# Nanobody mutants against the HTH-type transcriptional regulator BetI

Target, BetI from Mycobacteriales: MGRGWRRGCAGAVILGTMRSKQKILDATLGLIAEGGFEDVTIAAVARAAGVTRQTVYSIFSTREDMISEAMVGLVVDVIGGIRENADRAETPSEFVVEMIVAARNVVRSEPVLNSLLRSGNANPLFDPDVVDRAEPVARQFLDGYIERNPQFDSTRFEGIERVLIRVALSVILFDDAQIRDDDGLRSYLRRWLIPLLF

Starting nanobody, numbered sequentially along the chain: EVQLLESGGGEVQPGGSLRLSCAASGFFLGVSFMSWYRQAPGKQREWVSVIIQDRLTFYAESVKGRFTISRDNAKNTLYLQMSSLRAEDTAVYYCARLEGERGLGKPDSWGQGTLVTVKP

Modelled complex:
Amino acid sequence: MGRGWRRGCAGAVILGTMRSKQKILDATLGLIAEGGFEDVTIAAVARAAGVTRQTVYSIFSTREDMISEAMVGLVVDVIGGIRENADRAETPSEFVVEMIVAARNVVRSEPVLNSLLRSGNANPLFDPDVVDRAEPVARQFLDGYIERNPQFDSTRFEGIERVLIRVALSVILFDDAQIRDDDGLRSYLRRWLIPLLF
Amino acid sequence: EVQLLESGGGEVQPGGSLRLSCAASGFFLGVSFMSWYRQAPGKQREWVSVIIQDRLTFYAESVKGRFTISRDNAKNTLYLQMSSLRAEDTAVYYCARLEGERGLGKPDSWGQGTLVTVKP
Repeated sequence: MGRGWRRGCAGAVILGTMRSKQKILDATLGLIAEGGFEDVTIAAVARAAGVTRQTVYSIFSTREDMISEAMVGLVVDVIGGIRENADRAETPSEFVVEMIVAARNVVRSEPVLNSLLRSGNANPLFDPDVVDRAEPVARQFLDGYIERNPQFDSTRFEGIERVLIRVALSVILFDDAQIRDDDGLRSYLRRWLIPLLF
Repeated sequence: EVQLLESGGGEVQPGGSLRLSCAASGFFLGVSFMSWYRQAPGKQREWVSVIIQDRLTFYAESVKGRFTISRDNAKNTLYLQMSSLRAEDTAVYYCARLEGERGLGKPDSWGQGTLVTVKP
């Protein structure tokens, strides 16, 4: 899969375009993390990516499309990373624990998310609709785990989405000495959350 | 083995509508990050839309408000509803699955494409 094509000219063209596009998207995210959306200009991105402005224009129609695709890529990576970390759990209850731990770690470590959370006005976790918007995401994580692990009873996950979201939001937004590191958070969730759900 | 098969392309008048379908096999579409791309003659392939979760969808500015991405997990099928079509929407449209970790949503699988022609 990742070894490339032995004779494919189409493969080489696709890979070359993706390398330039990836550099531009990475540079866009870096600029957002440093100075927010207003600092993202075609010129600044081209300079940071080590490409010409013409190369940026050949790939992206507008600045807004470039920013939107970079943010989509970030969201895909965030959700994929949470899934990959939590999917290593051996049981449904450990999946719930690891999903919350992974979500907090992503929020703590991602420079773009940190910049947005510090902006105040753009903090997505204070949106009054956040639970409604997060519910289908949580359901998809839970359903995905059961699909990949059909040996477990699917009813274990019925109706828990909103409780999980509320607990996850609480631990993301409100730090405490008992939960500050990952092992502390795991112990807290296993002691207080898991017995209520399982 | 992963397979993606687009359909629903054709000729349409400006202002018309089309719905593209992408039948997926070899994986469950409902847990995947799915996208539409398009390639006009002589241009590079460009991103059109992505569905990350059913309520988390994004669109290129040029199609926002006119195109809607959706999926039917029971049929393992991705859709692109296109309306208010313009001549510049003429392209081969591709369905793609995106890599979710450390690839920034890089496509890892493509369909063969379906041609949409909007008559000038």

All structures and outcomes were computed by a predictive model, and none was measured in a laboratory.

## 1. Positions 50, 52 and 103

The mutant combining Val50Lys, Ile52Asn and Gly103Asn was predicted to bind far worse than the starting sequence and could not be placed reliably. In CDR2, Val50 had packed against target Val72, and Ile52 against target Val75 and Val76, a nonpolar surface that probably disfavored charged and polar replacements. CDR3 Gly103 had made a backbone hydrogen bond to target Asp77.

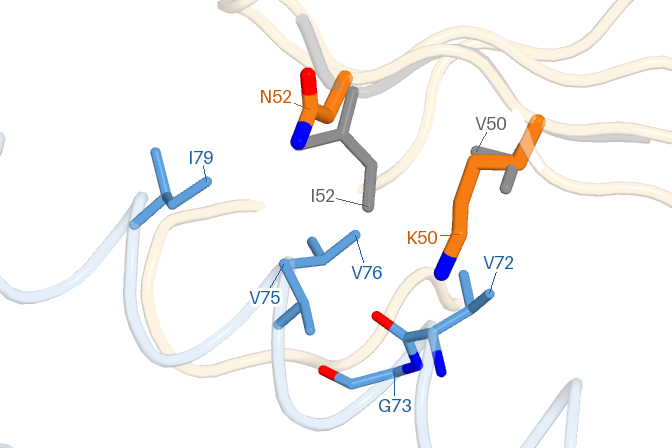
Ile52Asn and Val50Lys overlaid on the parent pose, with old side chains gray, new ones orange, and target Val72, Gly73, Val75, Val76 and Ile79 blue. Each close-up shows one of several predicted models, with close polar atoms joined by dashes; some don't hold up in repeat predictions, and the text doesn't count them.

## 2. Positions 31, 100 and 105

Val31Asp, Gly100Ile and Gly105Phe left predicted binding about unchanged. In a shifted pose, Phe105 rested on target Glu69, Val72 and Gly73, while Ile100 found no consistent partner. Asp31 kept the CDR1 backbone hydrogen bond to target Arg83 but brought negative charge near target Glu147, possibly offsetting the added packing.

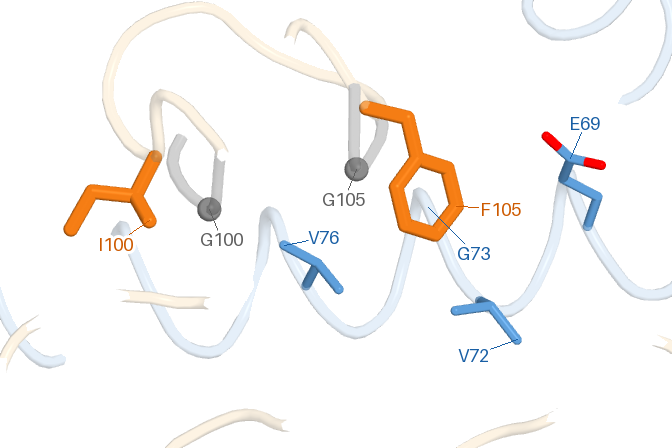
Gly105Phe and Gly100Ile with target Glu69, Val72, Gly73 and Val76.

## 3. Position 30

Gly30Pro had no appreciable effect on predicted binding. The glycine had grazed target Gln140 and the proline only brushed target Glu147, suggesting that this CDR1 position was peripheral.

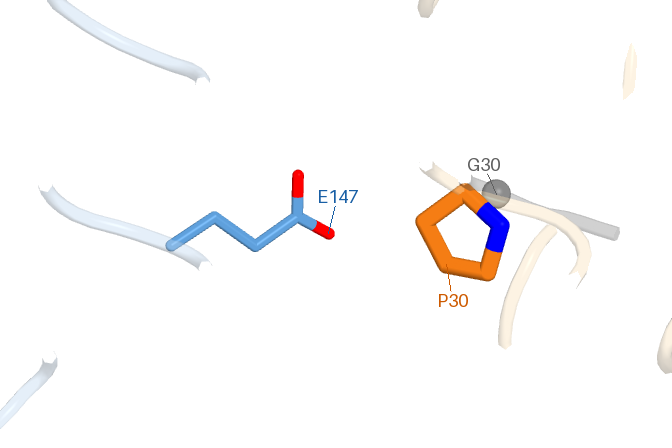
Gly30Pro near target Glu147, with the parent overlaid on the new pose.

## 4. Positions 33, 55 and 106

With Phe33Ile, Arg55Ser and Lys106Gly, the nanobody was about as likely to bind, by the model. CDR1 Phe33 had covered target Val76, Ile79, Gly80 and Arg83, whereas Ile33 reached only Val76. Ser55 loosened the contact with target Pro136, and Gly106 had no steady partner. The pose shifted, bringing binder Val31 onto target Gly144 and binder Leu98 onto target Val76, which may have compensated.

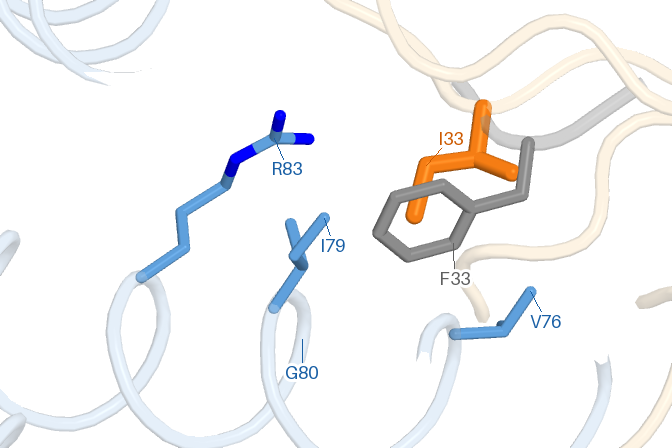
Phe33Ile with target Val76, Ile79, Gly80 and Arg83.

## 5. Positions 33, 58 and 99

Together, Phe33Leu, Phe58Tyr and Glu99Thr were predicted to destabilize the complex severely. They removed the ring at position 33, added a hydroxyl to a ring that had rested on target Val72, and removed a CDR3 charge. No dependable pose emerged to show which mattered.

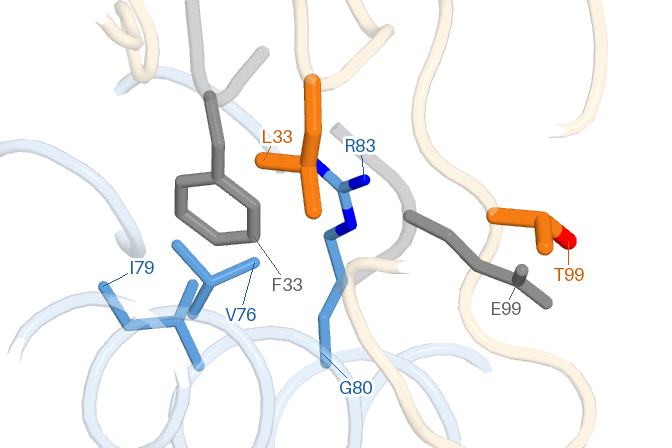
Phe33Leu and Glu99Thr with target Val76, Ile79, Gly80 and Arg83.

## 6. Positions 30 and 50

Gly30His with Val50Glu was predicted to diminish binding sharply, and the pose became uncertain. As in mutant 1, a charge replaced the valine facing target Val72. The cost of burying it was a plausible cause, although the histidine may have contributed.

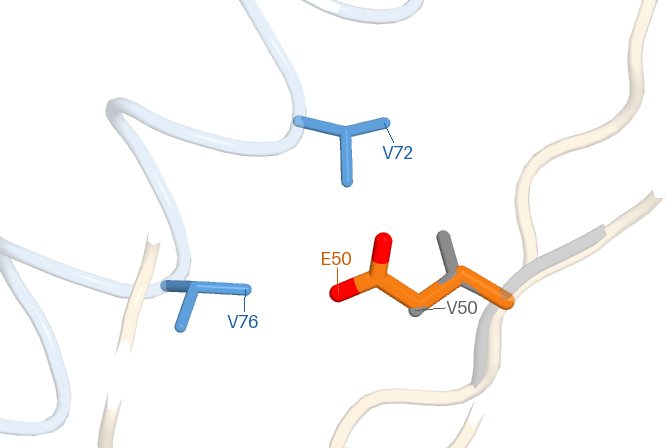
Val50Glu overlaid on the parent pose beside target Val72 and Val76.

## 7. Positions 31 and 33

The Val31Asp and Phe33Trp mutant was far less likely to bind, by the model, and had no well-defined pose. Because mutant 2 had tolerated Asp31, suspicion fell on tryptophan, which may have been too bulky for the phenylalanine's site on the target helix.

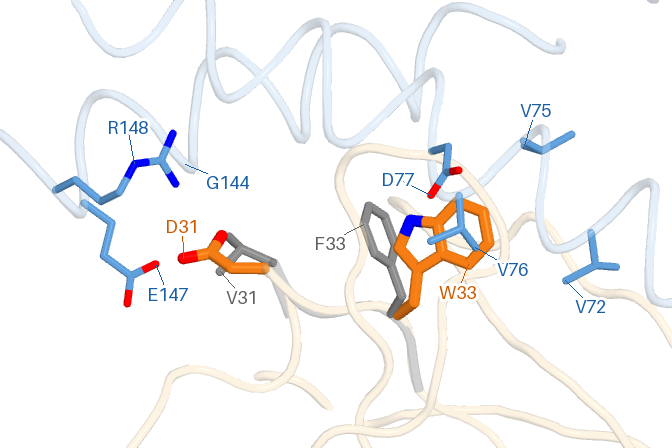
Phe33Trp and Val31Asp overlaid on the parent pose, with target residues including Val76 and Glu147.

## 8. Position 53

Gln53Thr was predicted to boost binding greatly. The CDR2 glutamine had leaned on target Gln140, whereas the shorter, branched threonine packed against target Pro136 and Val137, nonpolar partners that probably suited its methyl group. Binder Ile52 gained a backbone hydrogen bond to target Gln140, and binder Val31 settled against target Asp143 and Gly144. This mutant became the parent sequence.

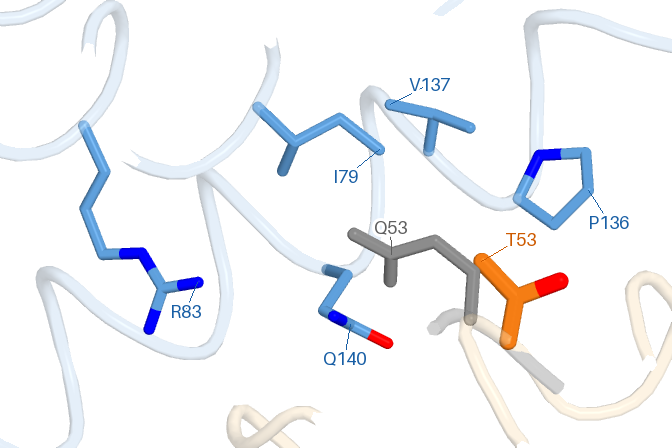
Gln53Thr with target Ile79, Arg83, Pro136, Val137 and Gln140.

## 9. Positions 30, 32 and 58

A mutant carrying Gly30Ala, Ser32Tyr and Phe58Val was predicted to bind much worse than the parent sequence. Val58 still met target Val72, and the Ala30 backbone hydrogen-bonded to target Gln140. However, binder Ile52 and Arg71 lost their hydrogen bonds to that glutamine, perhaps disturbed by Ala30 or the bulky Tyr32 nearby.

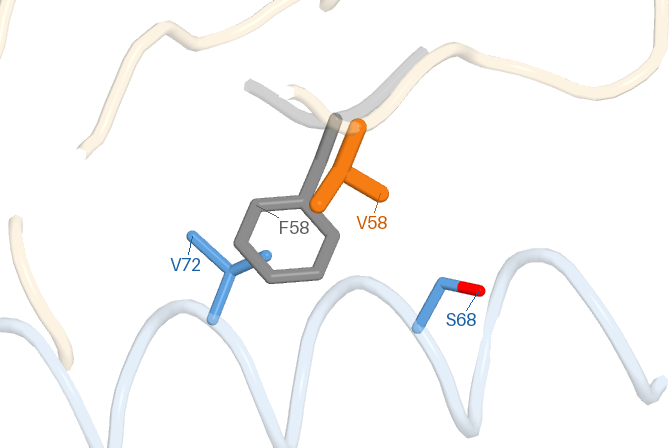
Phe58Val with target Ser68 and Val72.

## 10. Positions 53 and 98

Thr53Val and Leu98Trp were predicted to destabilize the complex strongly. Val53 retained target Pro136 and Val137, and Trp98 packed against target Val76, but the backbone hydrogen bond between binder Gly100 and target Gly80 disappeared. Either crowding of CDR3 or loss of the threonine hydroxyl could have been responsible.

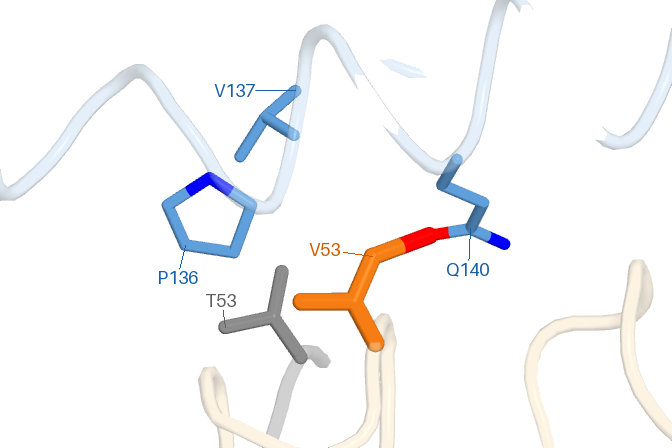
Thr53Val with target Pro136, Val137 and Gln140.

## 11. Positions 31, 55 and 105

The combination of Val31Tyr, Arg55Ser and Gly105Leu was predicted to bind better. In a shifted pose, Tyr31 kept the backbone hydrogen bond to target Arg83 and lay against target Gly144 and Glu147. Leu105 reached target Lys21 and Gln22, whereas glycine had made only glancing contacts. The larger side chains plausibly outweighed Ser55's lighter contact with target Pro136. All three mutations entered the parent sequence.

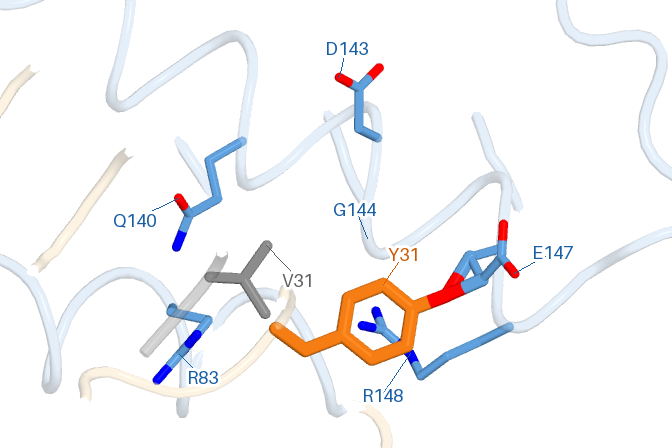
Val31Tyr with target Arg83, Gln140, Asp143, Gly144, Glu147 and Arg148.

## 12. Position 33

Phe33Ser was predicted to diminish binding. The ring had spanned target Ile79, Gly80 and Arg83, but serine only skimmed target Val76 and Arg83, and the pose moved. A small polar residue probably could not fill the space over the target's helical glycine.

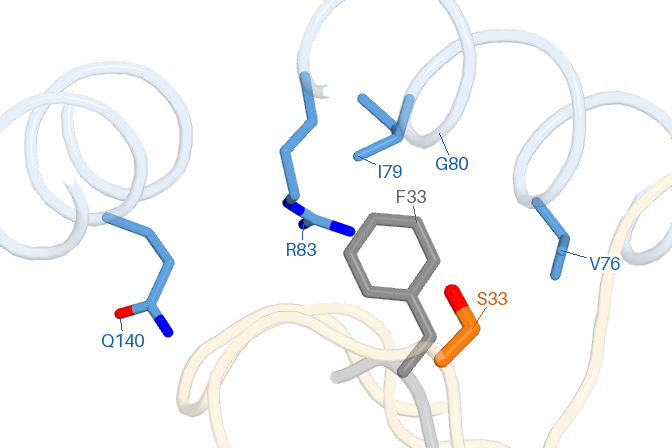
Phe33Ser with target Val76, Ile79, Gly80, Arg83 and Gln140.

## 13. Positions 56 and 105

Leu56Ile with Leu105Val made the nanobody less likely to bind, by the model. Position 56 was marginal to the interface in both forms. Val105 kept target Gln22 but lost target Lys21, suggesting that valine was too short, although its effect was not isolated.

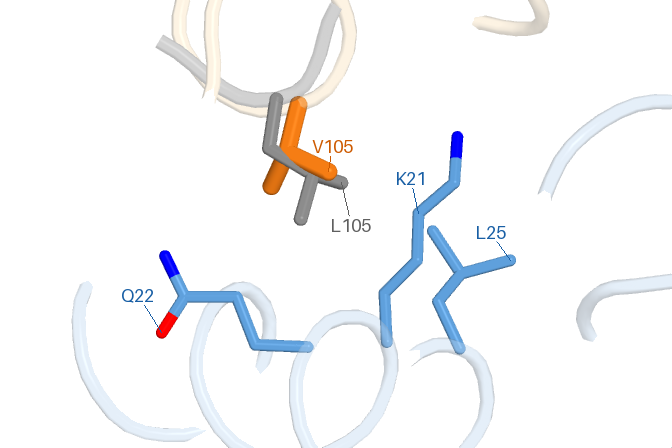
Leu105Val with target Lys21, Gln22 and Leu25.

## 14. Positions 100 and 101

The CDR3 mutations Gly100Ser and Glu101Leu were predicted to diminish binding greatly. Both original residues had made only light contacts. Leu101 gained a backbone hydrogen bond to target Asp77, but binder Leu104 left target Val72 for target Gln22 and Leu25, pointing to a possibly unfavorable loop rearrangement.

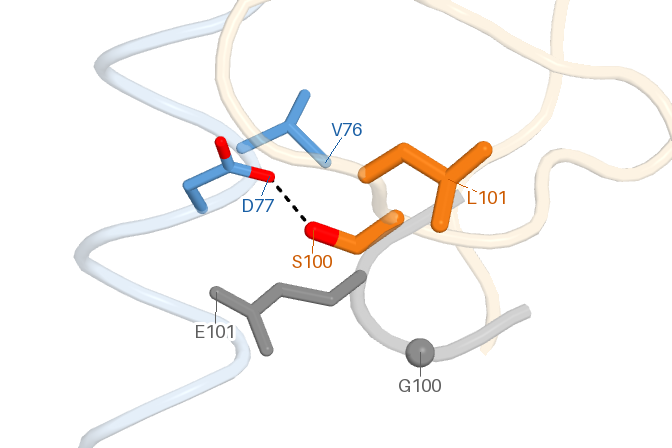
Gly100Ser and Glu101Leu near target Val76 and Asp77, with the parent overlaid on the new pose.

## 15. Positions 31 and 101

With Tyr31Ile and Glu101Ile, the nanobody was predicted to bind far worse. Ile31 preserved the backbone hydrogen bond to target Arg83 but lacked tyrosine's packing against target Glu147, while Ile101 met the charged target Glu84. These modest changes did not readily explain so large an effect.

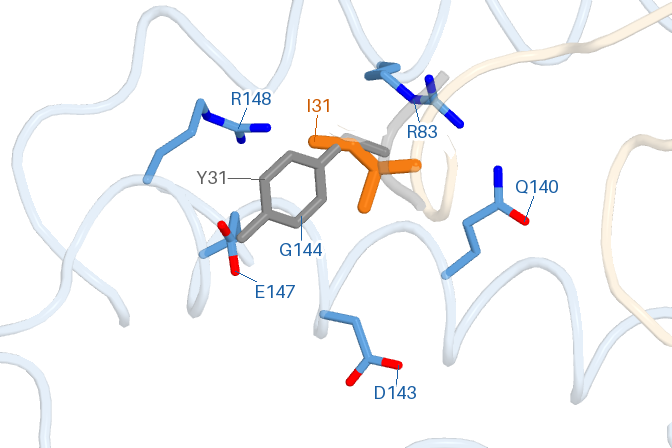
Tyr31Ile with target Arg83, Gln140, Asp143, Gly144, Glu147 and Arg148.

## 16. Positions 30 and 53

Gly30His and Thr53Leu were predicted to destabilize the complex markedly. His30 scarcely met the target, while Leu53 abandoned target Pro136 and Val137 for target Ile79 and Phe141. The pose shifted and binder Phe33 lost target Ile79, suggesting that leucine was too long for the threonine's site.

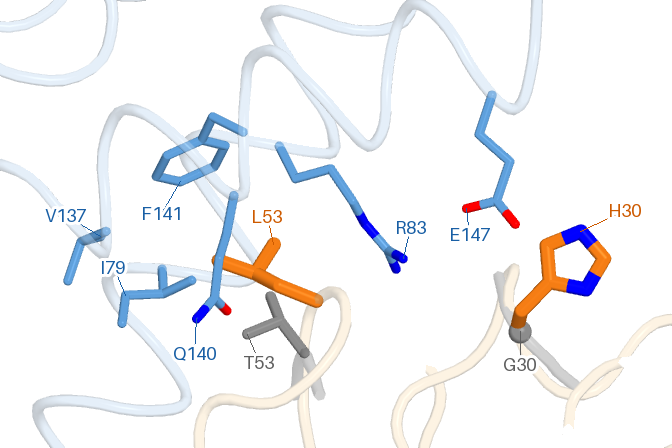
Thr53Leu and Gly30His with target residues including Ile79, Gln140, Phe141 and Glu147, the parent overlaid on the new pose.

## 17. Position 100

Gly100Ala alone made binding far less likely, by the model. Alanine packed against target Gly80 and Glu84, but the pose moved, and binder Gln44, Val50 and Leu104 lost target Thr17, Val76 and Val72, respectively. Mutant 2 had tolerated isoleucine here, so the apparent need for glycine probably depended on the surrounding sequence and pose.

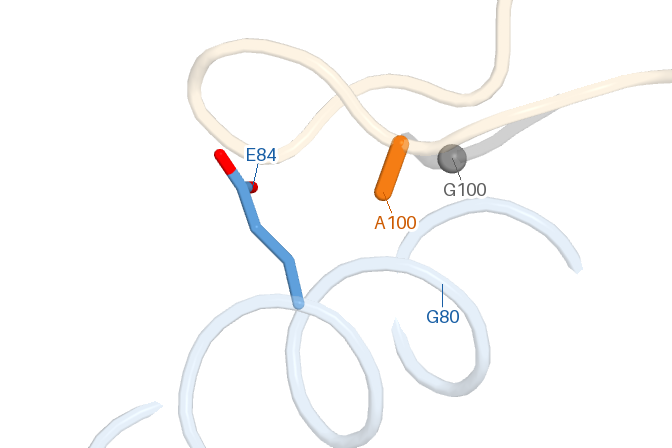
Gly100Ala with target Gly80 and Glu84.

## 18. Positions 105 and 106

Leu105Ile with Lys106Asn was predicted to stabilize the complex. Ile105 kept target Gln22 and exchanged target Lys21 for Leu25, plausibly a better hydrophobic match. Asn106 packed against target Met18, whereas lysine had only grazed target Gln22, and binder Arg102 gained a backbone hydrogen bond to target Asp77. Both mutations were retained.

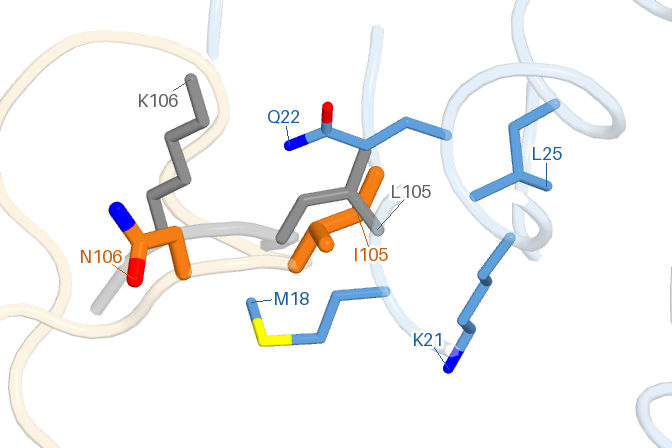
Leu105Ile and Lys106Asn with target Met18, Lys21, Gln22 and Leu25.

## Final design and target preferences

Mutant 18 was the best design and was predicted to bind far better than the start. It carried Val31Tyr, Gln53Thr, Arg55Ser, Gly105Ile and Lys106Asn.

Final sequence: EVQLLESGGGEVQPGGSLRLSCAASGFFLGYSFMSWYRQAPGKQREWVSVIITDSLTFYAESVKGRFTISRDNAKNTLYLQMSSLRAEDTAVYYCARLEGERGLINPDSWGQGTLVTVKP

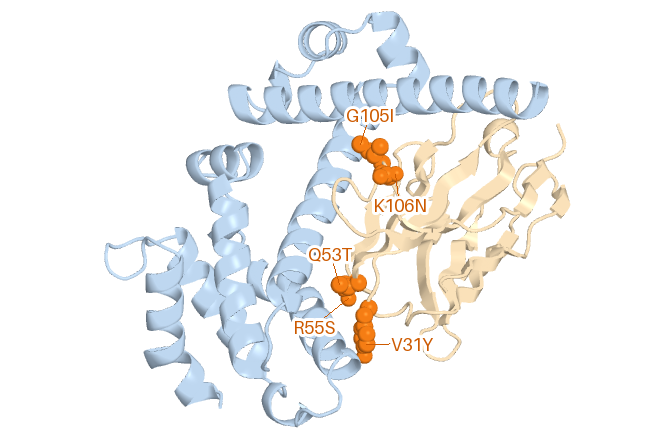
The final complex, with the target pale blue, the binder pale orange and side chains that differ from the start as orange spheres.

The predictions favored a hydrophobic binder face, with Phe33, Trp47, Ile52, Phe58, Leu98 and Leu104 covering the target helix around Val72, Val75, Val76 and Ile79. Polar contacts bordered it: binder Glu99 and Arg102 formed salt bridges with target Arg83 and Asp26, respectively, and the binder backbone hydrogen-bonded to target Asp77, Arg83 and Gln140.

The clearest preference was for compact threonine at binder position 53, against target Pro136 and Val137. Tyrosine at 31, a large aliphatic residue at 105 and asparagine at 106 were favored within combinations. The predictions argued against serine at 33 and, in the later pose, replacing Gly100. Combined mutations also cautioned against charge at 50, tryptophan at 33 and leucine at 53.